# Fitting a Minibinder to a Leucine-Rich Repeat Variant

A methionine sat in the middle of the site, its flexible, oily side chain flanked by a leucine and a valine, with charged residues farther out. It belonged to our target, a leucine-rich repeat variant from Betaproteobacteria.

The target sequence: MQALVRPIAEHHALYELTRPSSMKAAGRSKVLTCADDFRQLLEERPVDPAKLKGVMASATVWWDVLERHPDAAVWVAANRTIPDEIVRHLASHARIQVRTAVASNPEMSDEVLIALAHDKSDLVRMRVACNAQTSRAVLADLVADPCVVVSKHAQARLQHDINGVMLPASYLDEVSMFDLLH

The starting minibinder: EIEELLEALKGFKTKEEFKRFYEEFLEIMKDLDEEERERYERLFLKYFIEFLLRVEEEEEEEER

In silico complex, binder last:
């Protein structure tokens, strides 16, 4: 019990505004206190992707997840609350599925997406081309991509941003993170 | 029509097959309204991404 709370307590300035003066703050954001809590969410049946994508944790807990449960890295990458240091680590991950999950995450910065637009994997670059946060400059780079599907999709998106049509970000939700695991 | 397109994509085994289909598909899409173009594009990309995931996972396993 105390070990589960101490990492969050050591980051008091990070969580000061989220710690209620009342212990009855039921229904507040779900904040994991240990790596095994995230693992338990992954093992729930059926899997709840909204919970996995939305759960919060300290950077220390996220590093613990990656160390103790390396098979969970794809789901850490899909989480929309992970801090920048975790994102940068996962964006250079050895496994294509992890980098793909970063490229598909709607909360990614332009800096991260620029790096992934030069990834050796066609899949990662395709996901960058589909990501709603991908800047016009990065899309312009992708127009020269050696994979015609990537290049033509990037070209279509540039025309869509100018004209307001074609491939909304909601398409990415239909190709869910579950497809990456199955 | 759309289901037939889905069946054709499921049979593709190489990136070159997807590439050739996509170039022809873009020509067909010029005659469609915007909603139909978006629908077909989404379906194609879904299958292409699923294909890439399989092929690139297999390539990683073989390098072991």
């Amino acid at each position: 019990m105390q070990a589960l709370v101490r990492p969050i307590a050591e980051h008091h300035a990070l969580y000061e505004l989220t710690r209620p003066s009342s212990m009855k703050a039921a229904g507040r954001s779900k904040v994991l206190t240990c790596a095994d809590d995230f693992r338990q969410l992954l093992e729930e049946r059926p899997v709840d992707p909204a919970k996995l994508k939305g759960v919060m944790a300290s950077a220390t807990v996220w590093w613990d997840v990656l160390e103790r449960h390396p098979d969970a890295a794809v789901w850490v990458a899909a989480n929309r609350t992970i801090p920048d240091e975790i994102v940068r680590h996962l964006a250079s991950h050895a496994r294509i599925q992890v980098r793909t999950a970063v490229a598909s995450n709607p909360e990614m910065s332009d800096e991260v997406l620029i790096a992934l637009a030069h990834d050796k994997s066609d899949l990662v670059r395709m996901r960058v081309a589909c990501n709603a946060q991908t800047s016009r400059a990065v899309l312009a780079d992708l127009v020269a991509d050696p994979c015609v599907v990537v290049s033509k999709h990037a070209q279509a998106r540039l025309q869509h941003d100018i004209n307001g049509v074609m491939l909304p970000a909601s398409y990415l939700d239909e190709v869910s993170m579950f497809d990456l695991l199955h | 029509e759309i289901e037939e397109l889905l069946e054709a994509l499921k049979g593709f085994k190489t990136k070159e097959e997807f590439k050739r289909f996509y170039e022809e598909f873009l020509e067909i899409m010029k005659d469609l309204d915007e909603e139909e173009r978006e629908r077909y594009e989404r379906l194609f990309l879904k299958y292409f991404i699923e294909f890439l995931l399989r092929v690139e996972e297999e390539e990683e396993e073989e390098e072991r």

Every structure and binding outcome here came from computation rather than experiment. Each trial changed the incumbent, the best design so far. The binder had 64 residues, so any higher residue number belongs to the target.

## The central patch and its polar borders

Trial 1 tried K19Y, E41F and F48Y. Binder K19 lay against V148, E41 hydrogen-bonded to H153, and F48 rested on that methionine, M126, along with C147 and V149. Were the binder to take on these changes, the predicted result would be a large loss of binding. No reliable pose emerged to apportion blame, and the incumbent stayed.

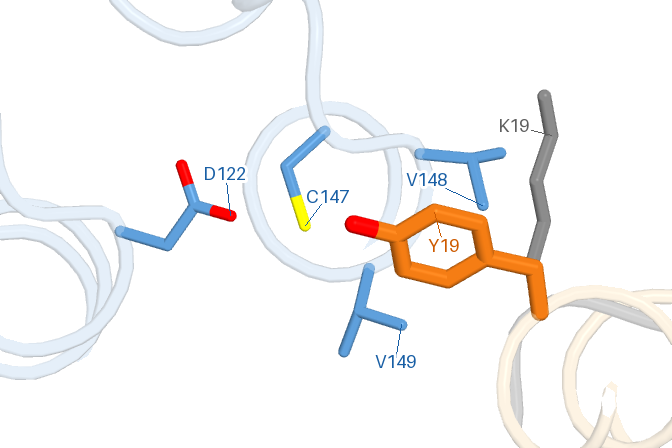
K19Y near target V148 and V149, with the old side chain gray, the new one orange and target residues blue. In every panel, a dashed line is a polar contact in that particular model; the description keeps to bonds found in a majority of the models.

Trial 2 made K46A, L52M and E56G. K46 grazed Y171, L52 touched D122 and L123, and E56 hydrogen-bonded to S121 and the D122 backbone. The variant's computed affinity was far lower than the incumbent's, so it was dropped. Its placement was uncertain; glycine's missing side chain and poor helix formation may have contributed.

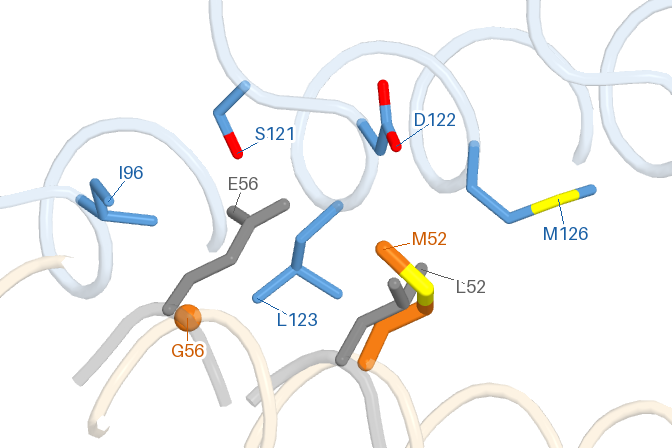
E56G and L52M with target S121, D122 and L123.

Trial 3 paired R37K with R42I. R37 had no lasting partner, while R42 leaned on Y171. Judged against the incumbent, the modelled hold was neither firmer nor looser, and nothing was kept. Neither new residue made steady contact. In a shifted pose, F18 met V149 while K19 and E41 lost their contacts, perhaps an even trade.

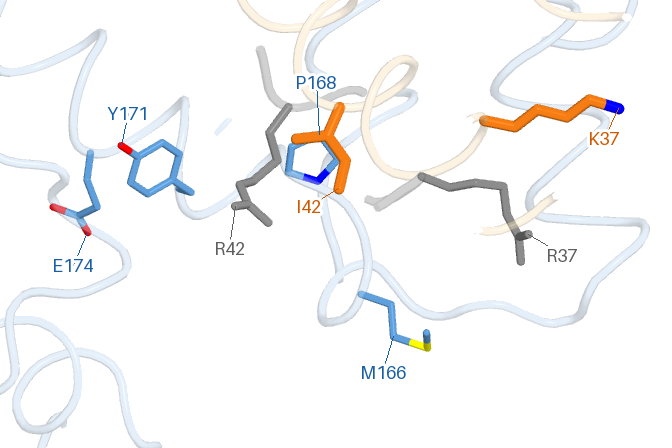
R42I and R37K with target P168 and Y171.

Trial 4 brought I2V, L26E and R37K. Of the old residues, only L26 touched the target, at K152. This variant was predicted to bind better and became the incumbent. E26 still lay along K152 but added a salt bridge. That charge pairing was the likeliest reason, though it was never tested alone.

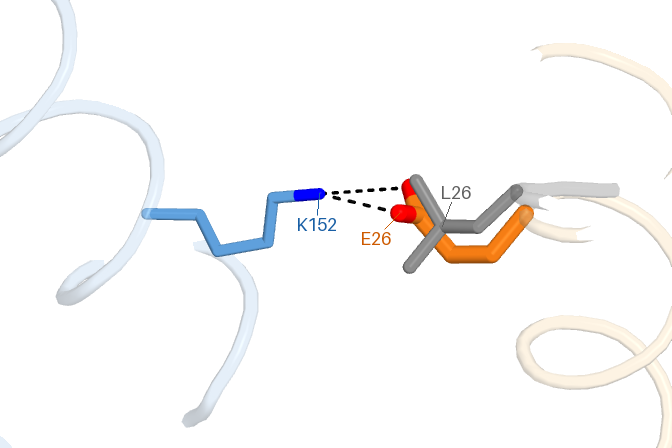
L26E with target K152.

## Along the third helix

Trial 5 reversed two charges with E57R and E60K. E57 hydrogen-bonded to Q97; E60 touched R95 and I96 and bonded to the latter's backbone. For predicted binding, the pair was very harmful, and it was discarded. No dependable pose resulted, but lysine near R95 might have been repelled.

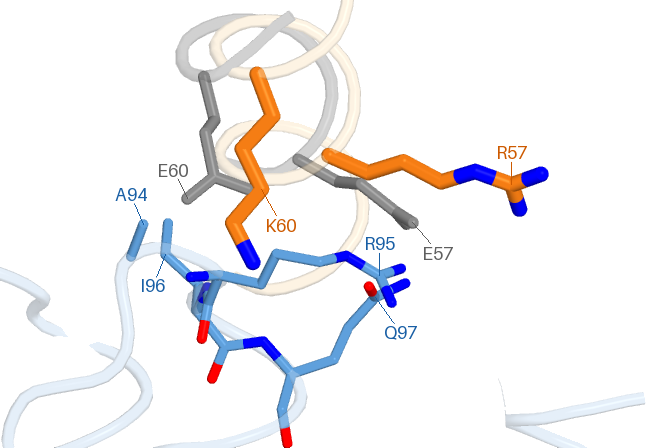
E60K and E57R with target R95, I96 and Q97.

Trial 6 tried E38V and I49M. E38 had no steady contact, and I49 sat on M126 and R127. With these changes, the expected result was an improvement in binding, and both were carried forward. The pose moved, and M49 reached L123 and L172 as well, while V38 stayed free. Plausibly, the longer, unbranched methionine followed this largely nonpolar surface better.

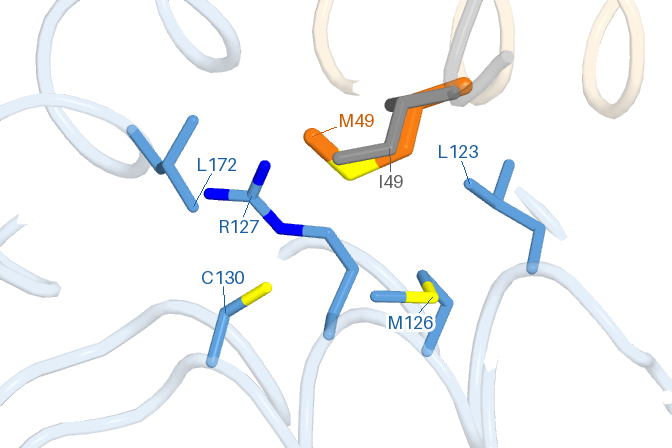
I49M with target L123, M126, R127 and L172.

Trial 7 combined K15H, F48D and E57N. K15 formed a salt bridge with D122, F48 covered the M126 patch, and E57 bonded to Q97. Modelled affinity fell far below that of the incumbent, which remained. The variant could not be placed reliably. Burying aspartate on an oily patch was one likely cost, and weakening the salt bridge another.

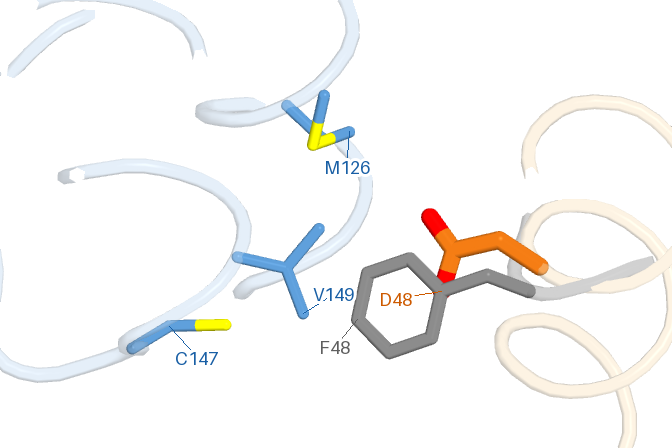
F48D with target M126, C147 and V149.

Trial 8 made R42V, L45F and E56Y. R42 brushed M166 and L167, L45 touched L167, and E56 bonded to S121 and D122. Against the incumbent, the predicted hold was far looser, so the changes were dropped. There was no trustworthy pose; two bulky rings may have crowded the interface and disrupted those bonds.

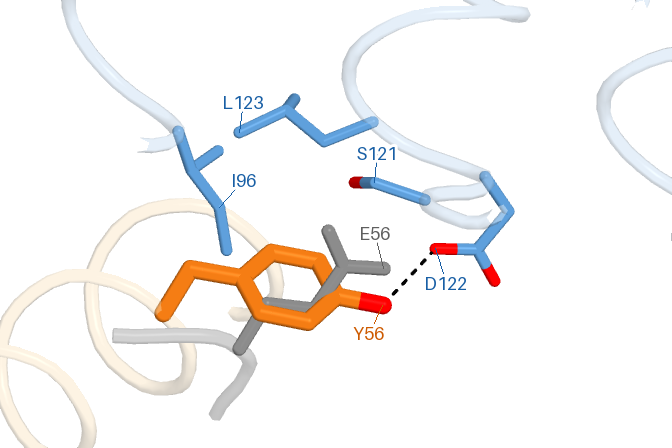
E56Y with target S121, D122 and L123.

## The aromatic residues around target V149

Trial 9 paired A8K with Y22F. A8 was out of steady contact, and Y22 rested on V148 and V149. The variant was computed to bind about equally, leaving the incumbent in place. In a shifted pose, F22 kept both valines and added K152, suggesting that the hydroxyl mattered little.

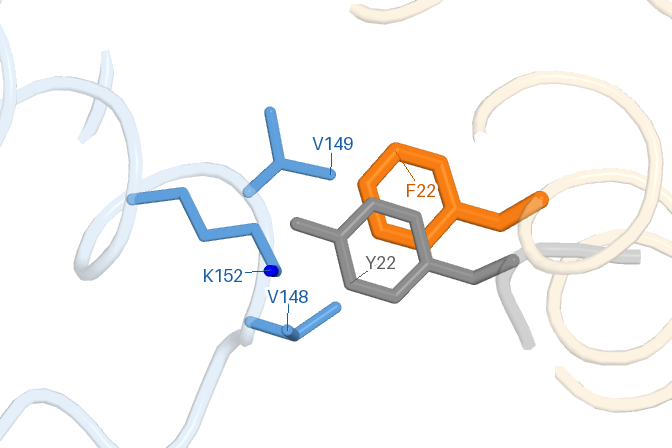
Y22F with target V148, V149 and K152.

Trial 10 tried Y22T, E57H and E60D, where the old residues met those valines, Q97 and I96, respectively. For modelled binding, the set was very damaging and was rejected. The pose moved: T22 only grazed V149, H57 still bonded to Q97, and D60 touched I96 without the backbone bond. The shorter side chains at 22 and 60 probably lacked reach.

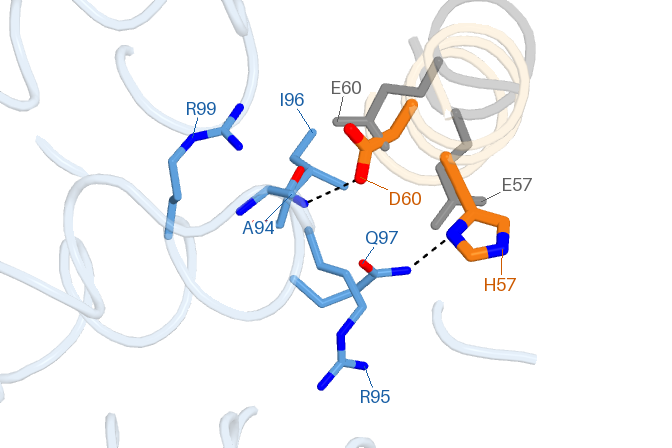
E60D and E57H with target R95, I96 and Q97.

Trial 11 brought K46N, F48V and E50R. Only F48 had steady partners: M126, C147 and V149. Were the binder to adopt these, a loss of binding would be expected, so the incumbent stood. After a shift, N46 touched L172 and R50 reached L180 and the D179 backbone, but V48 merely skimmed V149. The new contacts apparently could not repay the lost ring.

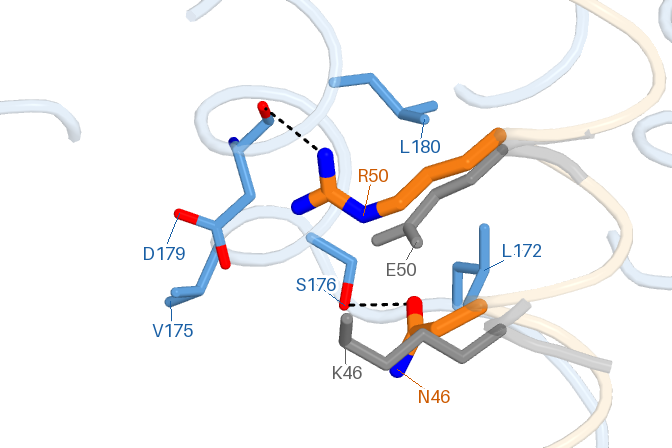
K46N and E50R with target L172, D179 and L180.

Trial 12 made K19S, F48Y and E50A. Again, only F48 was engaged, on the M126 patch. Predicted affinity was about the same as the incumbent's, and nothing was carried forward. Y48 kept M126 and V149, while S19 and A50 made glancing contacts. The shifted pose restored E41's bond to H153 but lost E26's salt bridge, so gains may have offset losses.

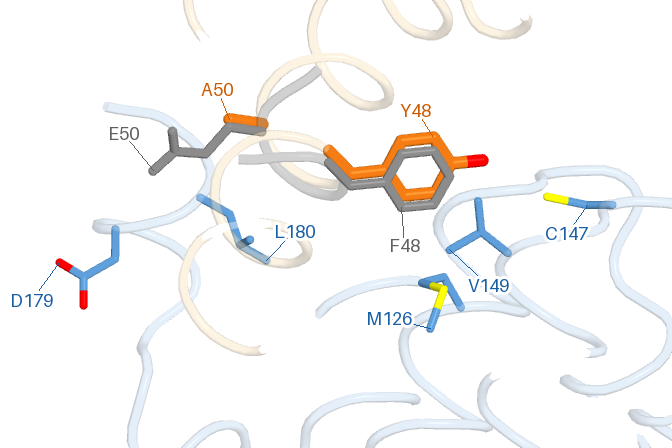
F48Y and E50A with target M126, V149 and L180.

Trial 13 combined V38Q, F48Y and L52H. V38 was free, F48 lay on its patch, and L52 touched D122 and L123. Judged against the incumbent, the computed hold was far looser, and the variant was set aside. No pose was convincing. Since Y48 had just been tolerated, suspicion fell on polar histidine beside L123.

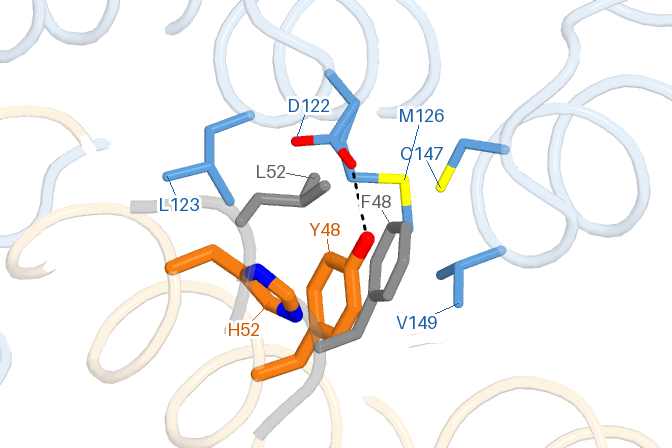
F48Y and L52H with target D122, L123, M126 and V149.

## The flank around target Y171

Trial 14 tried D31K, R42I and Y47T. R42 brushed M166 and L167; the others had no lasting contact. The variant was predicted to bind better and took over as incumbent. With the pose adjusted, I42 lay against Y171, while K31 and T47 remained unengaged. Nonpolar packing on that ring may have helped, but R42I brought no gain in trial 3, so context presumably mattered.

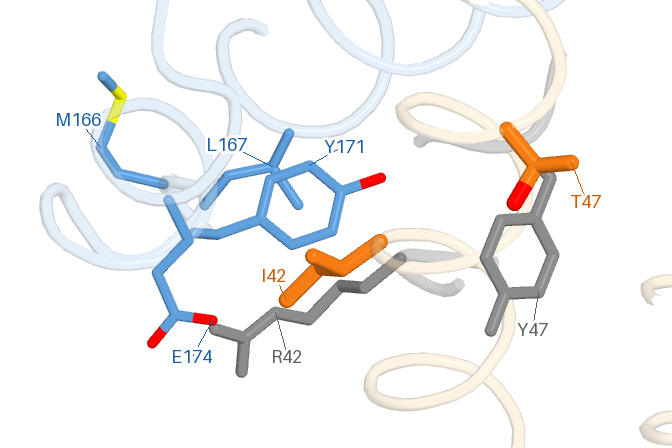
R42I and Y47T with target M166, L167 and Y171.

Trial 15 made I42E, L53F and E60L. I42 touched Y171, L53 touched L123, and E60 bonded to the I96 backbone. For expected binding, the trio was severely harmful, and the incumbent stayed. Without a reliable pose, lost packing, crowding and a missing hydrogen bond all remained possible causes.

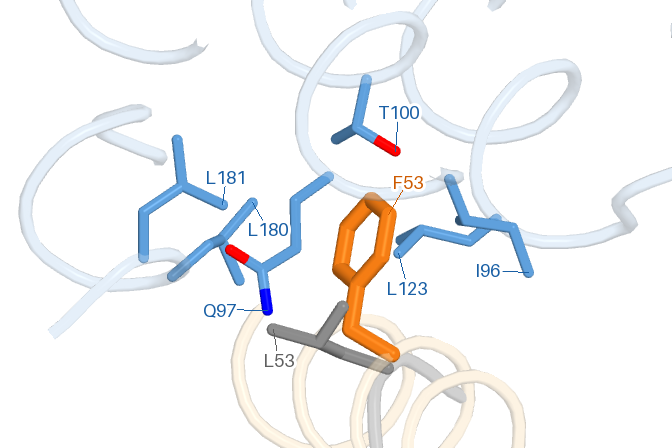
L53F with target L123 and L180.

## From the periphery to the centre

Trial 16 paired E7K with K19N, at positions that by then lacked steady target contact. The modelled result was an improvement in binding, and both were kept. Neither new residue engaged the target, although E34 now touched V165, and K37 met V165 and bonded to the N163 backbone. The contacts did not explain how the changes brought this about.

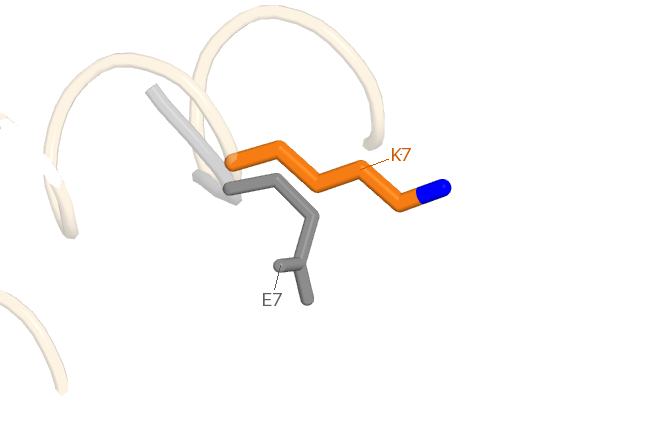
E7K, with no target residue close enough to draw.

Trial 17 brought F18Y, E41D and E57R. F18 rested on V149, E41 touched I162 and Y171, and E57 grazed Q97. Computed affinity was far lower than the incumbent's, so the variant was dropped. R57 lay against Q97, but Y18 and D41 only skimmed V149 and H153, and K37 and V38 let go of V165. The shifted pose may have peeled that flank away.

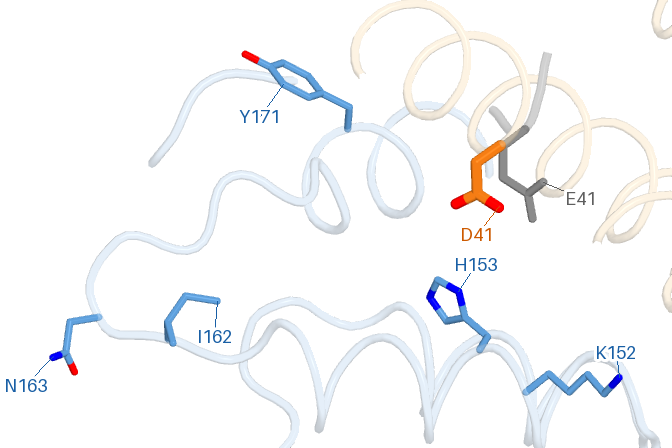
E41D with target H153, I162 and Y171.

Trial 18 tried F48I and L52G. F48 covered M126, C147 and V149, while L52 met D122 and L123. Against the incumbent, the predicted hold was much looser, and neither change was kept. No credible pose emerged; shrinking both side chains probably hollowed out the interface.

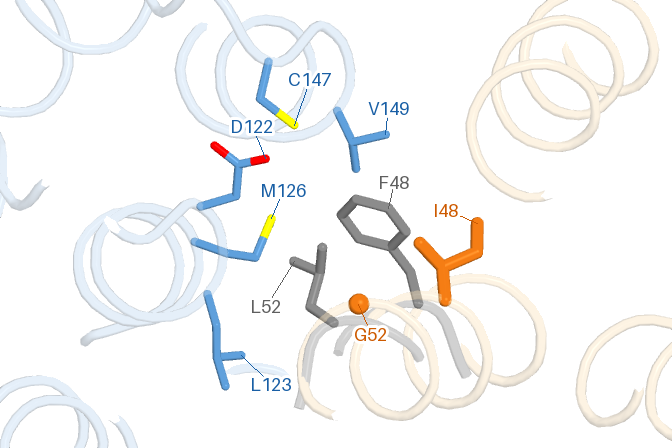
F48I and L52G with target D122, L123, M126 and V149.

## The interface as a whole

The best design came from trial 16 and was predicted to bind far better than the start, with a confidently modelled interface. It carried I2V, E7K, K19N, L26E, D31K, R37K, E38V, R42I, Y47T and I49M.

Its sequence: EVEELLKALKGFKTKEEFNRFYEEFEEIMKKLDEEEKVRYEILFLKTFMEFLLRVEEEEEEEER

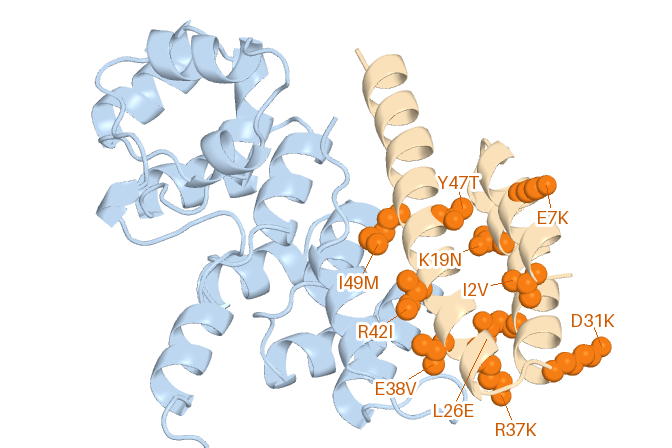
The final complex, with the target pale blue, the binder pale orange and side chains that differ from the start as orange spheres.

So what did this target want? The predictions favored a nonpolar centre: an aromatic ring at binder position 48 over M126 and V149, methionine at 49, leucines at 52 and 53 against L123, and rings at 18 and 22 beside V149. On the flank, V38, I42 and L45 gathered around Y171.

Around that centre, they favored matched polar partners: K15 with D122, E26 with K152, E56 with S121 and the D122 backbone, and E60 with the I96 backbone.

They disfavored designs with a nonaromatic residue at 48, a replacement at 52, 56 or 60, or arginine at 57. Because changes always came in groups, each of those warnings remained an inference.